# A nanobody against an ABM domain protein from Saccharibacter

The target is an ABM domain-containing protein from Saccharibacter, and the sequence used here may be just one domain of it. The site combines a helical surface with an adjacent strand. The binder is a 125-residue nanobody with three binding loops, CDR1 to CDR3.

Target sequence: MTEAAGVTAIVTFPESRHDEGLSLFQRHLPMLRAYDGCRRFVVSHDIRARGVFTIHEEWVSEAHLDVHLKDKAITAIFAEIDALGGQITNIFTKEVHAS

Starting nanobody: QVQLQESGGGLVQAGGSLRLSCAASGRTYSVFAVGWFRKAPGKEREFVAAIKLIRGTIYYADSVKGRFAFSRDNAKNTVYLQMNSLKPEDTAVYYCVASIQLTPNYRDENIYNYWGQGTQVTVSS

The predicted pose of the binder on its target:
């Protein structure tokens, strides 16, 4: 069954690493948004807490998300986040629709 | 969805050794940490060991450090817990666990999204 799939993540860096975290996302966003089946890939930062970022992703299907996550380029980005002391809380989601 | 299957439990005399295995299947590419918890009768669930997959860093509970050794075989999507110098207090059901969260909080059972069925380890005096 091919249903749209979502990811909501909070990425938290040490406060001193806010600008490095921002730069990391700015460098990678064009590539991240270019994956086949990526409908939405939005990174935002918390205006009241340095180092705190949210990511909201939407994908055509779980299969498209799976291909994205298996790519070594994505593993490399996770390693960059870890090297900056970043923490990631992931939630994999399905949209709730109105009746 | 990640499925975890433990094996290698059993009965052993104090001072002996056992090796636990945990085979992972499904969407394993989304996992940041794999570890072991244990539950003995009348006790709360207890952290034993975990590996942070990005760096390969391994963490142990103080009670098992120096006696237990964690390892993995990436080709088989399998992790191992070598348990040496076993004591009666190591008697428990051992659960393999996996997390989709990148965090330093590996000792907190609440970060682990997936749990195996458990394998019994019994250490007789």
């Amino acid at each position: 069954m091919t249903e749209a799939a979502g990811v909501t993540a909070i990425v938290t860096f040490p406060e001193s690493r806010h600008d490095e975290g921002l730069s990391l996302f700015q460098r990678h966003l064009p590539m991240l948004r270019a994956y086949d089946g990526c409908r939405r890939f939005v990174v935002s930062h918390d205006i009241r807490a340095r180092g705190v970022f949210t990511i909201h992703e939407e994908w055509v299907s779980e299969a498209h998300l799976d291909v994205h996550l298996k790519d070594k380029a994505i593993t490399a980005i996770f390693a960059e986040i870890d090297a900056l002391g970043g923490q990631i809380t992931n939630i994999f989601t399905k949209e709730v629709h109105a009746s | 969805q990640v499925q975890l299957q433990e094996s290698g439990g059993g009965l052993v005399q104090a001072g002996g050794s056992l090796r636990l295995s945990c085979a992972a299947s499904g969407r394993t590419y989304s996992v940041f940490a794999v570890g072991w918890f244990r539950k003995a009768p009348g006790k709360e669930r207890e952290f034993v060991a975990a590996i942070k997959l990005i760096r390969g860093t391994i963490y142990y509970a103080d009670s098992v450090k120096g006696r237990f050794a964690f390892s993995r075989d990436n080709a088989k999507n399998t992790v191992y817990l070598q348990m040496n110098s076993l004591k009666p207090e190591d008697t428990a059901v051992y659960y393999c666990v996996a997390s989709i969260q990148l965090t330093p909080n590996y000792r907190d059972e609440n970060i682990y999204n997936y749990w195996g069925q458990g394998t019994q380890v019994t250490v007789s005096s």

All structures and binding effects here come from calculation, not experiment.

Numbering is sequential along each chain rather than by an antibody scheme. Residues discussed between 62 and 92 belong to the target, and all others to the binder. Initially, CDR1 meets the target's helices around Asp66 and Phe78, CDR2 faces Asp82, and CDR3 follows the strand from Gln87 to Phe92. Each trial edits the reference, the best design so far, and is compared with it.

## CDR3 and its partner loops

Trial 1. Binder Asp108, in CDR3, has no steady contact with the target. What does D108S do?

Result: The edit is computed to be favorable and enters the reference. Ser108 makes no steady contact either, so the contacts do not explain the gain.

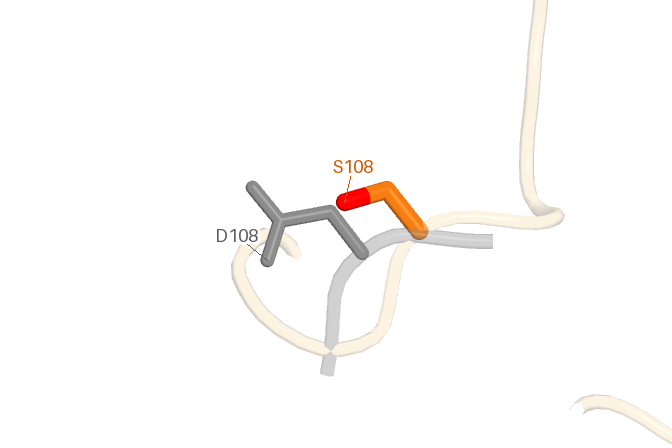
D108S, with no target residue near enough to draw; close-ups show old side chains in gray, new ones in orange and target residues in blue. Dashes in these pictures mark polar contacts in a single prediction; the text counts only contacts that most of the models share.

Trial 2. In CDR1, Tyr29 hydrogen-bonds to target Asp66 and packs against it, Leu69 and Lys70, while Phe32 rests on Phe78. In CDR3, Leu102 lies against Asp82 and Ile88, its backbone hydrogen-bonded to that of Ile88. How does Y29F+F32N+L102A fare?

Result: Predicted binding is far weaker, and no reliable binding arrangement emerges. Shrinking Phe32 and Leu102 probably removes important nonpolar packing, but the edits cannot be judged separately.

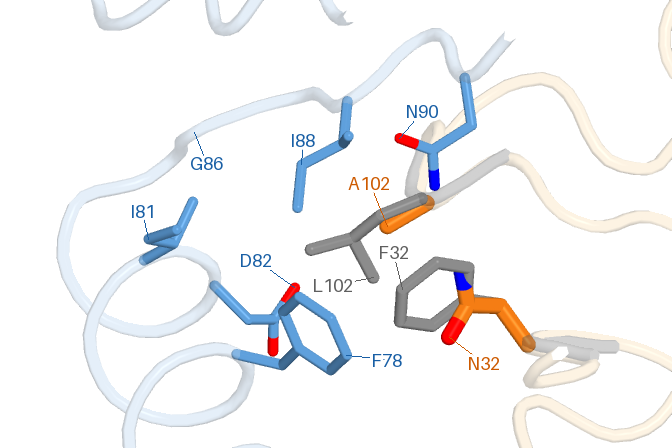
L102A and F32N, overlaid on the earlier pose, near target Phe78, Asp82 and Ile88.

Trial 3. What happens with L102R, which puts a positive charge where leucine touches target Asp82 and Ile88?

Result: The predicted loss is large, and the nanobody's placement becomes uncertain. Although Asp82 offers an opposite charge, a long, charged side chain likely fits poorly beside nonpolar Ile88.

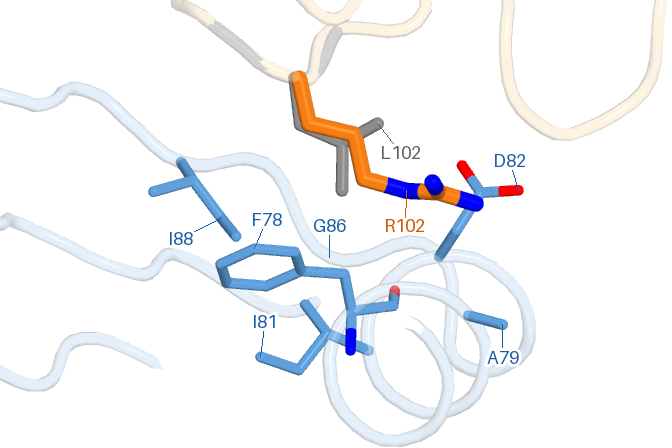
L102R, overlaid on the earlier pose, near target Phe78, Asp82 and Ile88.

Trial 4. Tyr29 contacts target Asp66, Leu69 and Lys70, CDR2's Lys52 forms a salt bridge with Asp82, and CDR3's Pro104 sits against Gln87. What is the effect of Y29D+K52I+P104A?

Result: The calculation strongly disfavors the set and gives no dependable complex. An acid near Asp66 and the removal of a charge partner for Asp82 are both plausible causes.

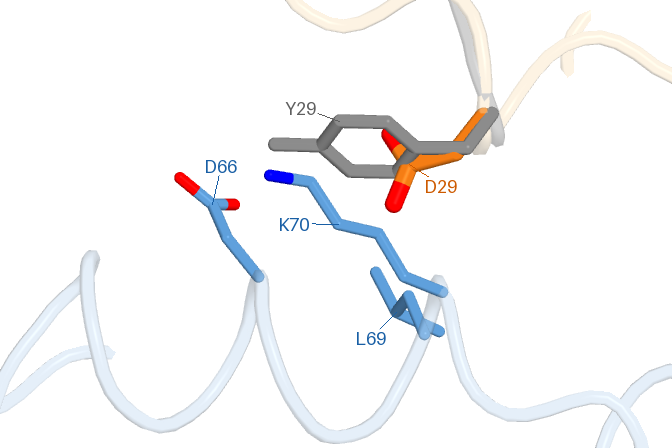
Y29D, overlaid on the earlier pose, beside target Asp66, Leu69 and Lys70.

Trial 5. How does L102Y, an aromatic replacement for the leucine against target Asp82 and Ile88, compare?

Result: It ranks far lower, with no trustworthy placement. The ring and its hydroxyl may need more room than this spot between helix and strand provides.

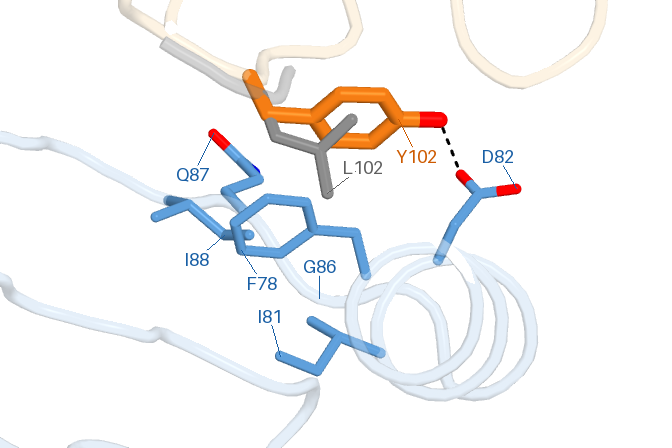
L102Y among target Phe78, Ile81, Asp82 and Ile88.

Trial 6. Tyr29 spans target Asp66, Leu69 and Lys70. What follows from Y29K?

Result: Predicted binding is weaker. Lys29 still lies against Leu69 and Lys70 but loses Asp66, while binder Arg27 gains contact with Phe92. A flexible chain probably covers this patch less well than a ring, and its charge may be unwelcome beside Lys70.

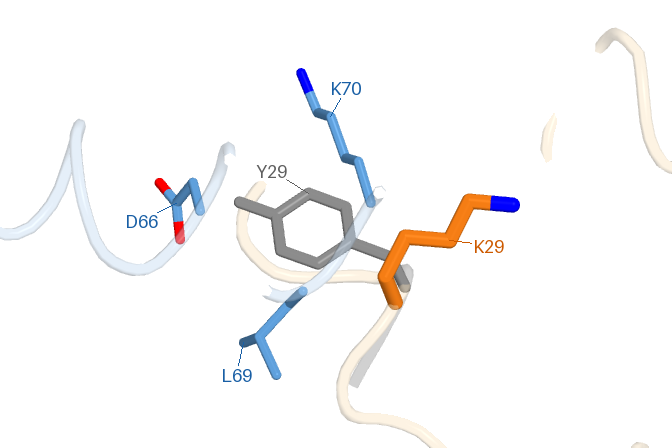
Y29K beside target Asp66, Leu69 and Lys70.

Trial 7. L102F places a purely nonpolar ring where leucine meets target Asp82 and Ile88. How does it rank?

Result: The edit is computed to be highly unfavorable, leaving the binding geometry unresolved. Phenylalanine lacks tyrosine's hydroxyl yet fares badly too, which suggests a problem of size or shape.

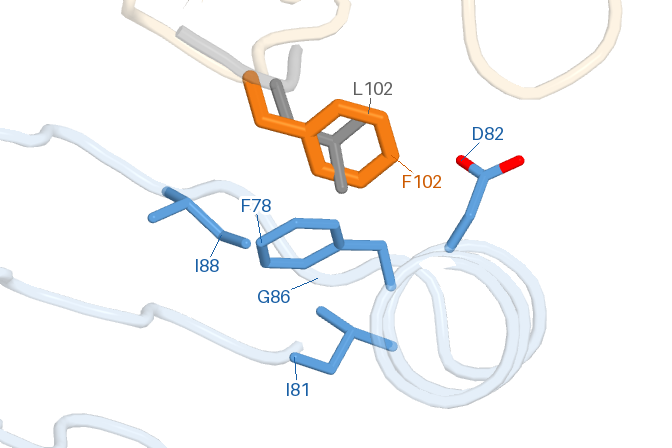
L102F among target Phe78, Ile81, Asp82 and Ile88.

## The strand and the acidic helix surfaces

Trial 8. Ile100, in CDR3, packs against target Asn90 and Phe92 and makes a backbone hydrogen bond to Asn90. What does I100T change?

Result: It brings a predicted loss. Thr100 only grazes Asn90, the hydrogen bond disappears, and binder Ser30 loses its own contact with Phe92. The smaller, more polar residue seems less able to hold the loop against the strand.

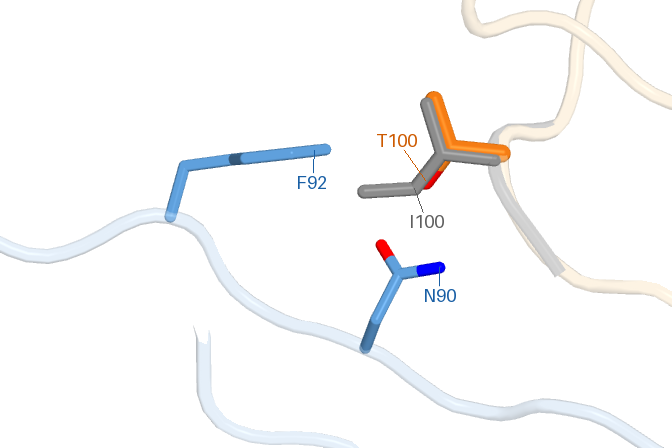
I100T beside target Asn90 and Phe92.

Trial 9. CDR1's Arg27 forms salt bridges with target Glu62 and Asp66, Tyr29 also bonds to Asp66, and Leu102 contacts Asp82 and Ile88. How does R27Y+Y29F+L102G perform?

Result: The variant ranks far lower and has no well-defined position on the target. Glycine removes the leucine side chain altogether, a likely cost given the other substitutions there, though the CDR1 edits may contribute.

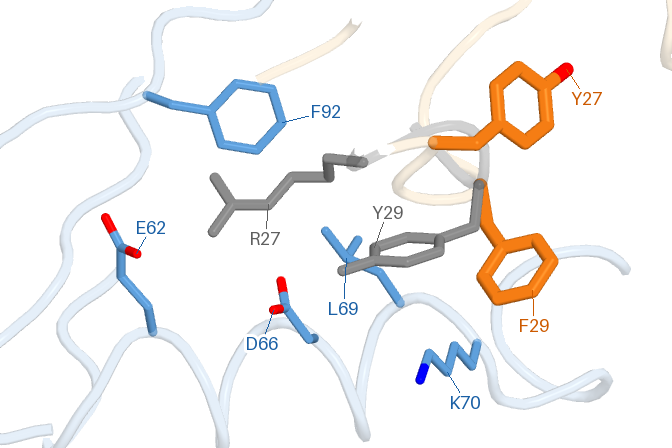
Y29F and R27Y, overlaid on the earlier pose, near target Glu62, Asp66, Leu69 and Lys70.

Trial 10. Lys52 pairs with target Asp82. What comes of reversing its charge with K52D?

Result: Predicted binding is much weaker, and the complex cannot be modelled reliably. The likely reason is that an attraction becomes a repulsion between acids.

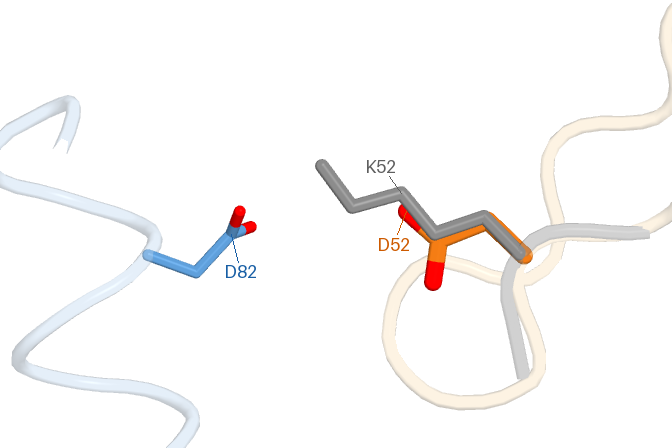
K52D, overlaid on the earlier pose, opposite target Asp82.

Trial 11. Binder Phe32 rests against target Phe78. What is the outcome of F32I, which trades the ring for a branched chain?

Result: A large predicted loss follows, with no convincing bound structure. Being hydrophobic is apparently not enough, since isoleucine lacks the reach and flat face that a ring offers Phe78.

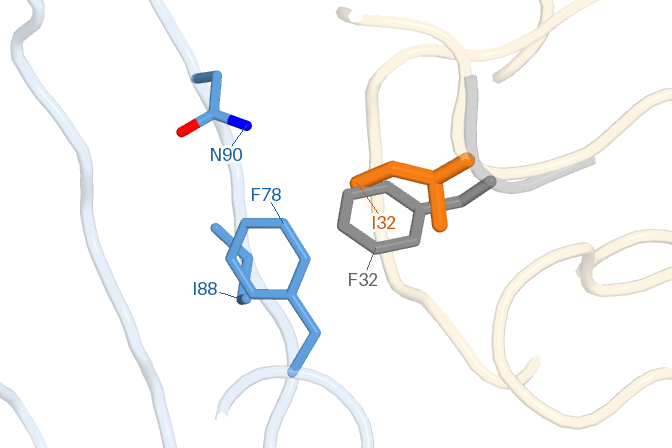
F32I near target Phe78, Ile88 and Asn90.

Trial 12. Phe32 touches target Phe78, CDR2's Arg55 packs against Asp82 and forms a salt bridge with it, and CDR3's Thr103 brushes Gln87. What does F32I+R55F+T103V give?

Result: The combination is heavily disfavored by the calculation, and its placement is uncertain. F32I alone does as much, so little can be learned about the other edits.

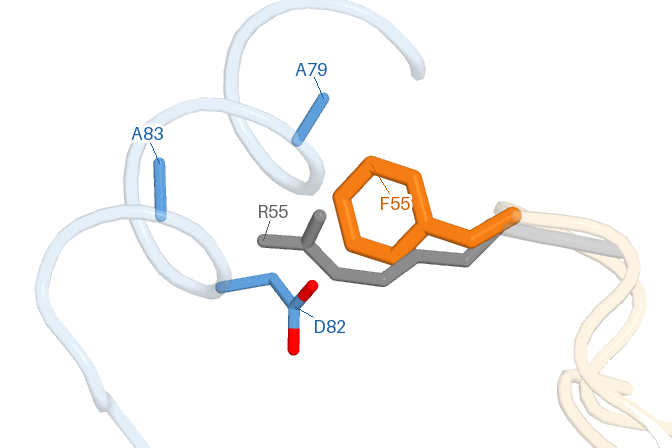
R55F, overlaid on the earlier pose, near target Ala79, Asp82 and Ala83.

## Across the three loops

Trial 13. Arg27 pairs with target Glu62 and Asp66, Lys52 pairs with Asp82, and Pro104 lies against Gln87. How does R27V+K52H+P104S compare?

Result: Predicted binding is essentially unchanged, and the reference stays. Val27, His52 and Ser104 only skim Asp66, Asp82 and Gln87, respectively. Tyr29 leaves Asp66 and Lys70 to hydrogen-bond with Glu62 and touch Phe92, and binder Thr28 gains a hydrogen bond to Lys70. These new contacts may offset the lost salt bridges.

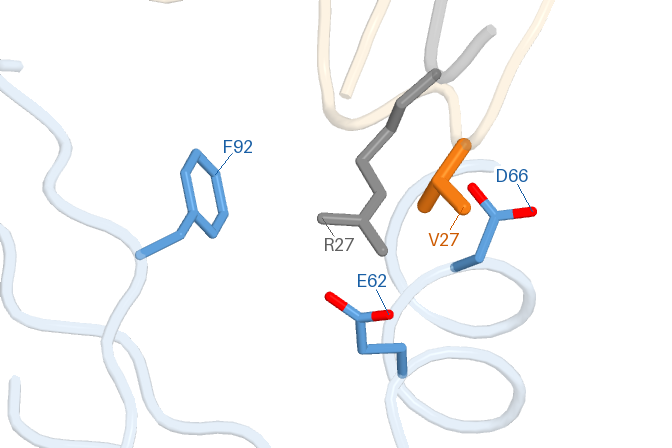
R27V near target Glu62, Asp66 and Phe92.

Trial 14. Arg27 engages target Glu62 and Asp66, Phe32 meets Phe78, and Leu102 meets Asp82 and Ile88. What is predicted for R27I+F32Y+L102I?

Result: It ranks far lower, without a credible binding arrangement. Because trial 13 accommodates a nonpolar residue at 27, suspicion falls on the added hydroxyl at 32 or the altered branching at 102, though neither is tested alone.

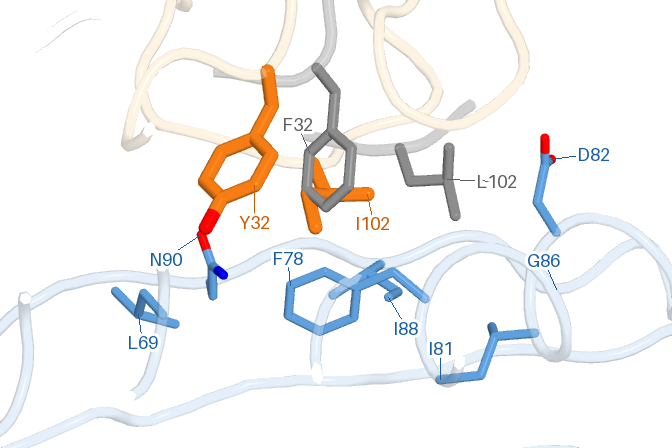
L102I and F32Y near target Phe78, Asp82 and Ile88.

Trial 15. CDR1's Ser30 touches target Phe92, Ile100 contacts Asn90 and Phe92, and CDR3's Gln101 lies on Thr89. What does S30G+I100Y+Q101T do?

Result: The set is computed to be unfavorable. Tyr100 keeps a backbone bond to Asn90 and packs against Phe92, but Gly30 and Thr101 make only glancing contacts. Arg27 gains Phe92 and Phe32 gains Ile88, while Tyr29 loses its hydrogen bond to Asp66. Looser packing along the strand may be responsible, but no edit is isolated.

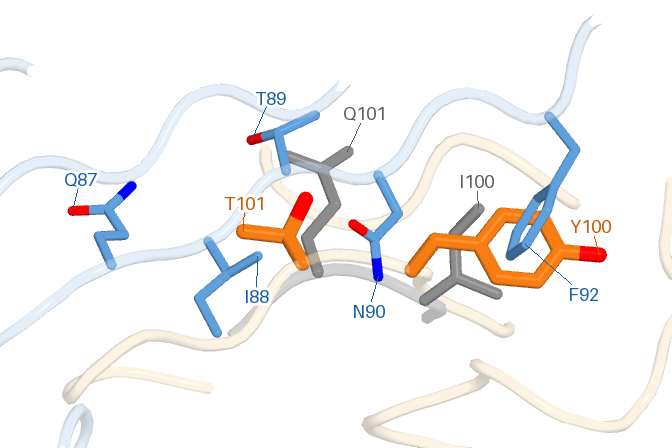
I100Y and Q101T along target Ile88, Thr89, Asn90 and Phe92.

## The rim of the interface

Trial 16. In the reference, CDR1's Thr28 has no steady target contact. What is the effect of T28I?

Result: This is a predicted gain, and the edit is carried forward. Ile28 also lacks steady contact. Gln101 gains a hydrogen bond to the backbone of target Asn90, while Arg27 loses its salt bridge with Glu62 and Tyr29 its hydrogen bond to Asp66. The effect is probably indirect, perhaps a small shift in how the loops sit.

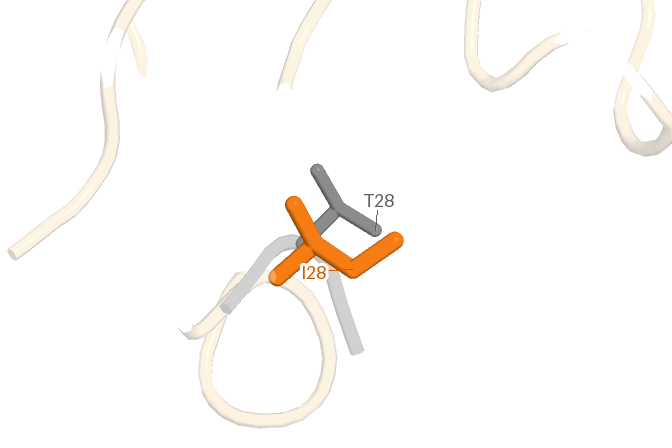
T28I, with no target residue close enough to be drawn.

Trial 17. In CDR3, Pro104 rests on target Gln87, while Glu109 and Ile111 make no steady contact. How does P104N+E109P+I111V rank?

Result: The calculation favors it, and all three edits join the reference. Asn104 only brushes Gln87, and Pro109 and Val111 have no steady target contact, but Thr103 now hydrogen-bonds to Gln87. Moving the proline may reshape the loop, although credit cannot go to any one edit.

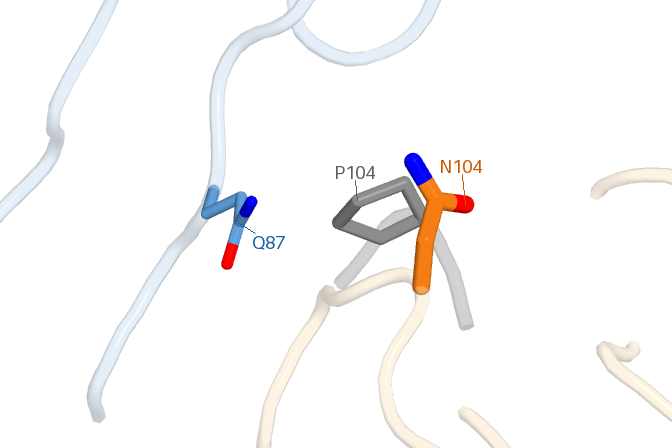
P104N beside target Gln87.

Trial 18. Arg27 now touches target Glu62 and pairs with Asp66, and Tyr29 lies against Leu69 and Lys70. CDR2's Ile54 lightly contacts Thr75, Phe78, Ala79 and Asp82. What happens with R27G+Y29F+I54T?

Result: Predicted binding is weaker, so the reference stands. Thr54 packs against Phe78 and Asp82 and hydrogen-bonds to the latter, but Gly27 has no steady contact and Phe29 only grazes Asp66. Ser30 moves from Phe92 to Leu69, Phe32 gains Ile88, and Thr103 loses its bond to Gln87. The losses, mostly in CDR1, may outweigh the new contacts.

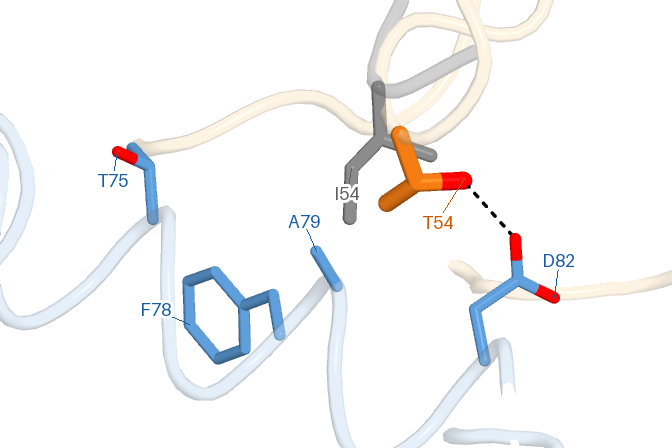
I54T near target Thr75, Phe78, Ala79 and Asp82.

## The resulting design and its site

The best design comes from trial 17 and carries T28I+P104N+D108S+E109P+I111V. It ranks far higher than the start, and its interface is predicted with confidence.

Final nanobody: QVQLQESGGGLVQAGGSLRLSCAASGRIYSVFAVGWFRKAPGKEREFVAAIKLIRGTIYYADSVKGRFAFSRDNAKNTVYLQMNSLKPEDTAVYYCVASIQLTNNYRSPNVYNYWGQGTQVTVSS

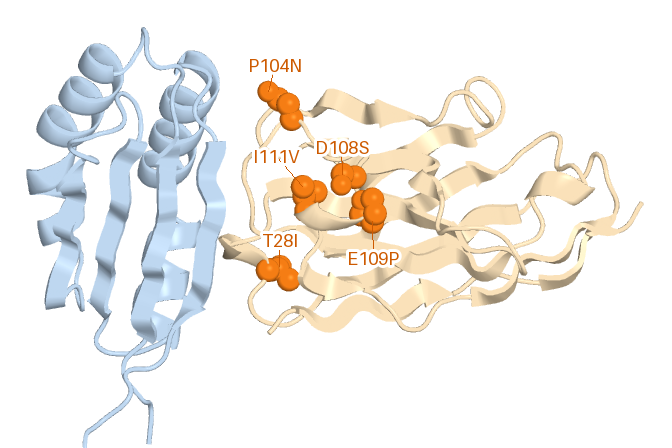
The whole final complex, with the target pale blue, the binder pale orange and side chains that differ from the start as orange spheres.

The predictions favor a closely fitted nonpolar center. Target Asp82 and Ile88 are best met by Leu102, whose backbone also pairs with the strand, and arginine or an aromatic ring there is strongly disfavored. Target Phe78 prefers Phe32 to isoleucine. Along the strand, Asn90 and Phe92 favor Ile100 over the smaller, polar threonine, while Gln101 and Thr103 add hydrogen bonds.

On the helices, the calculation favors Tyr29 over lysine against target Leu69 and Lys70. Arg27 supplies positive charge for Asp66, as Lys52 and Arg55 do for Asp82. The salt bridges from 27 and 52 can be exchanged for other contacts in one combination, but an acid at 52 is to be avoided. The predicted gains all come from edits at the rim or outside direct contact, with the central side chains left intact.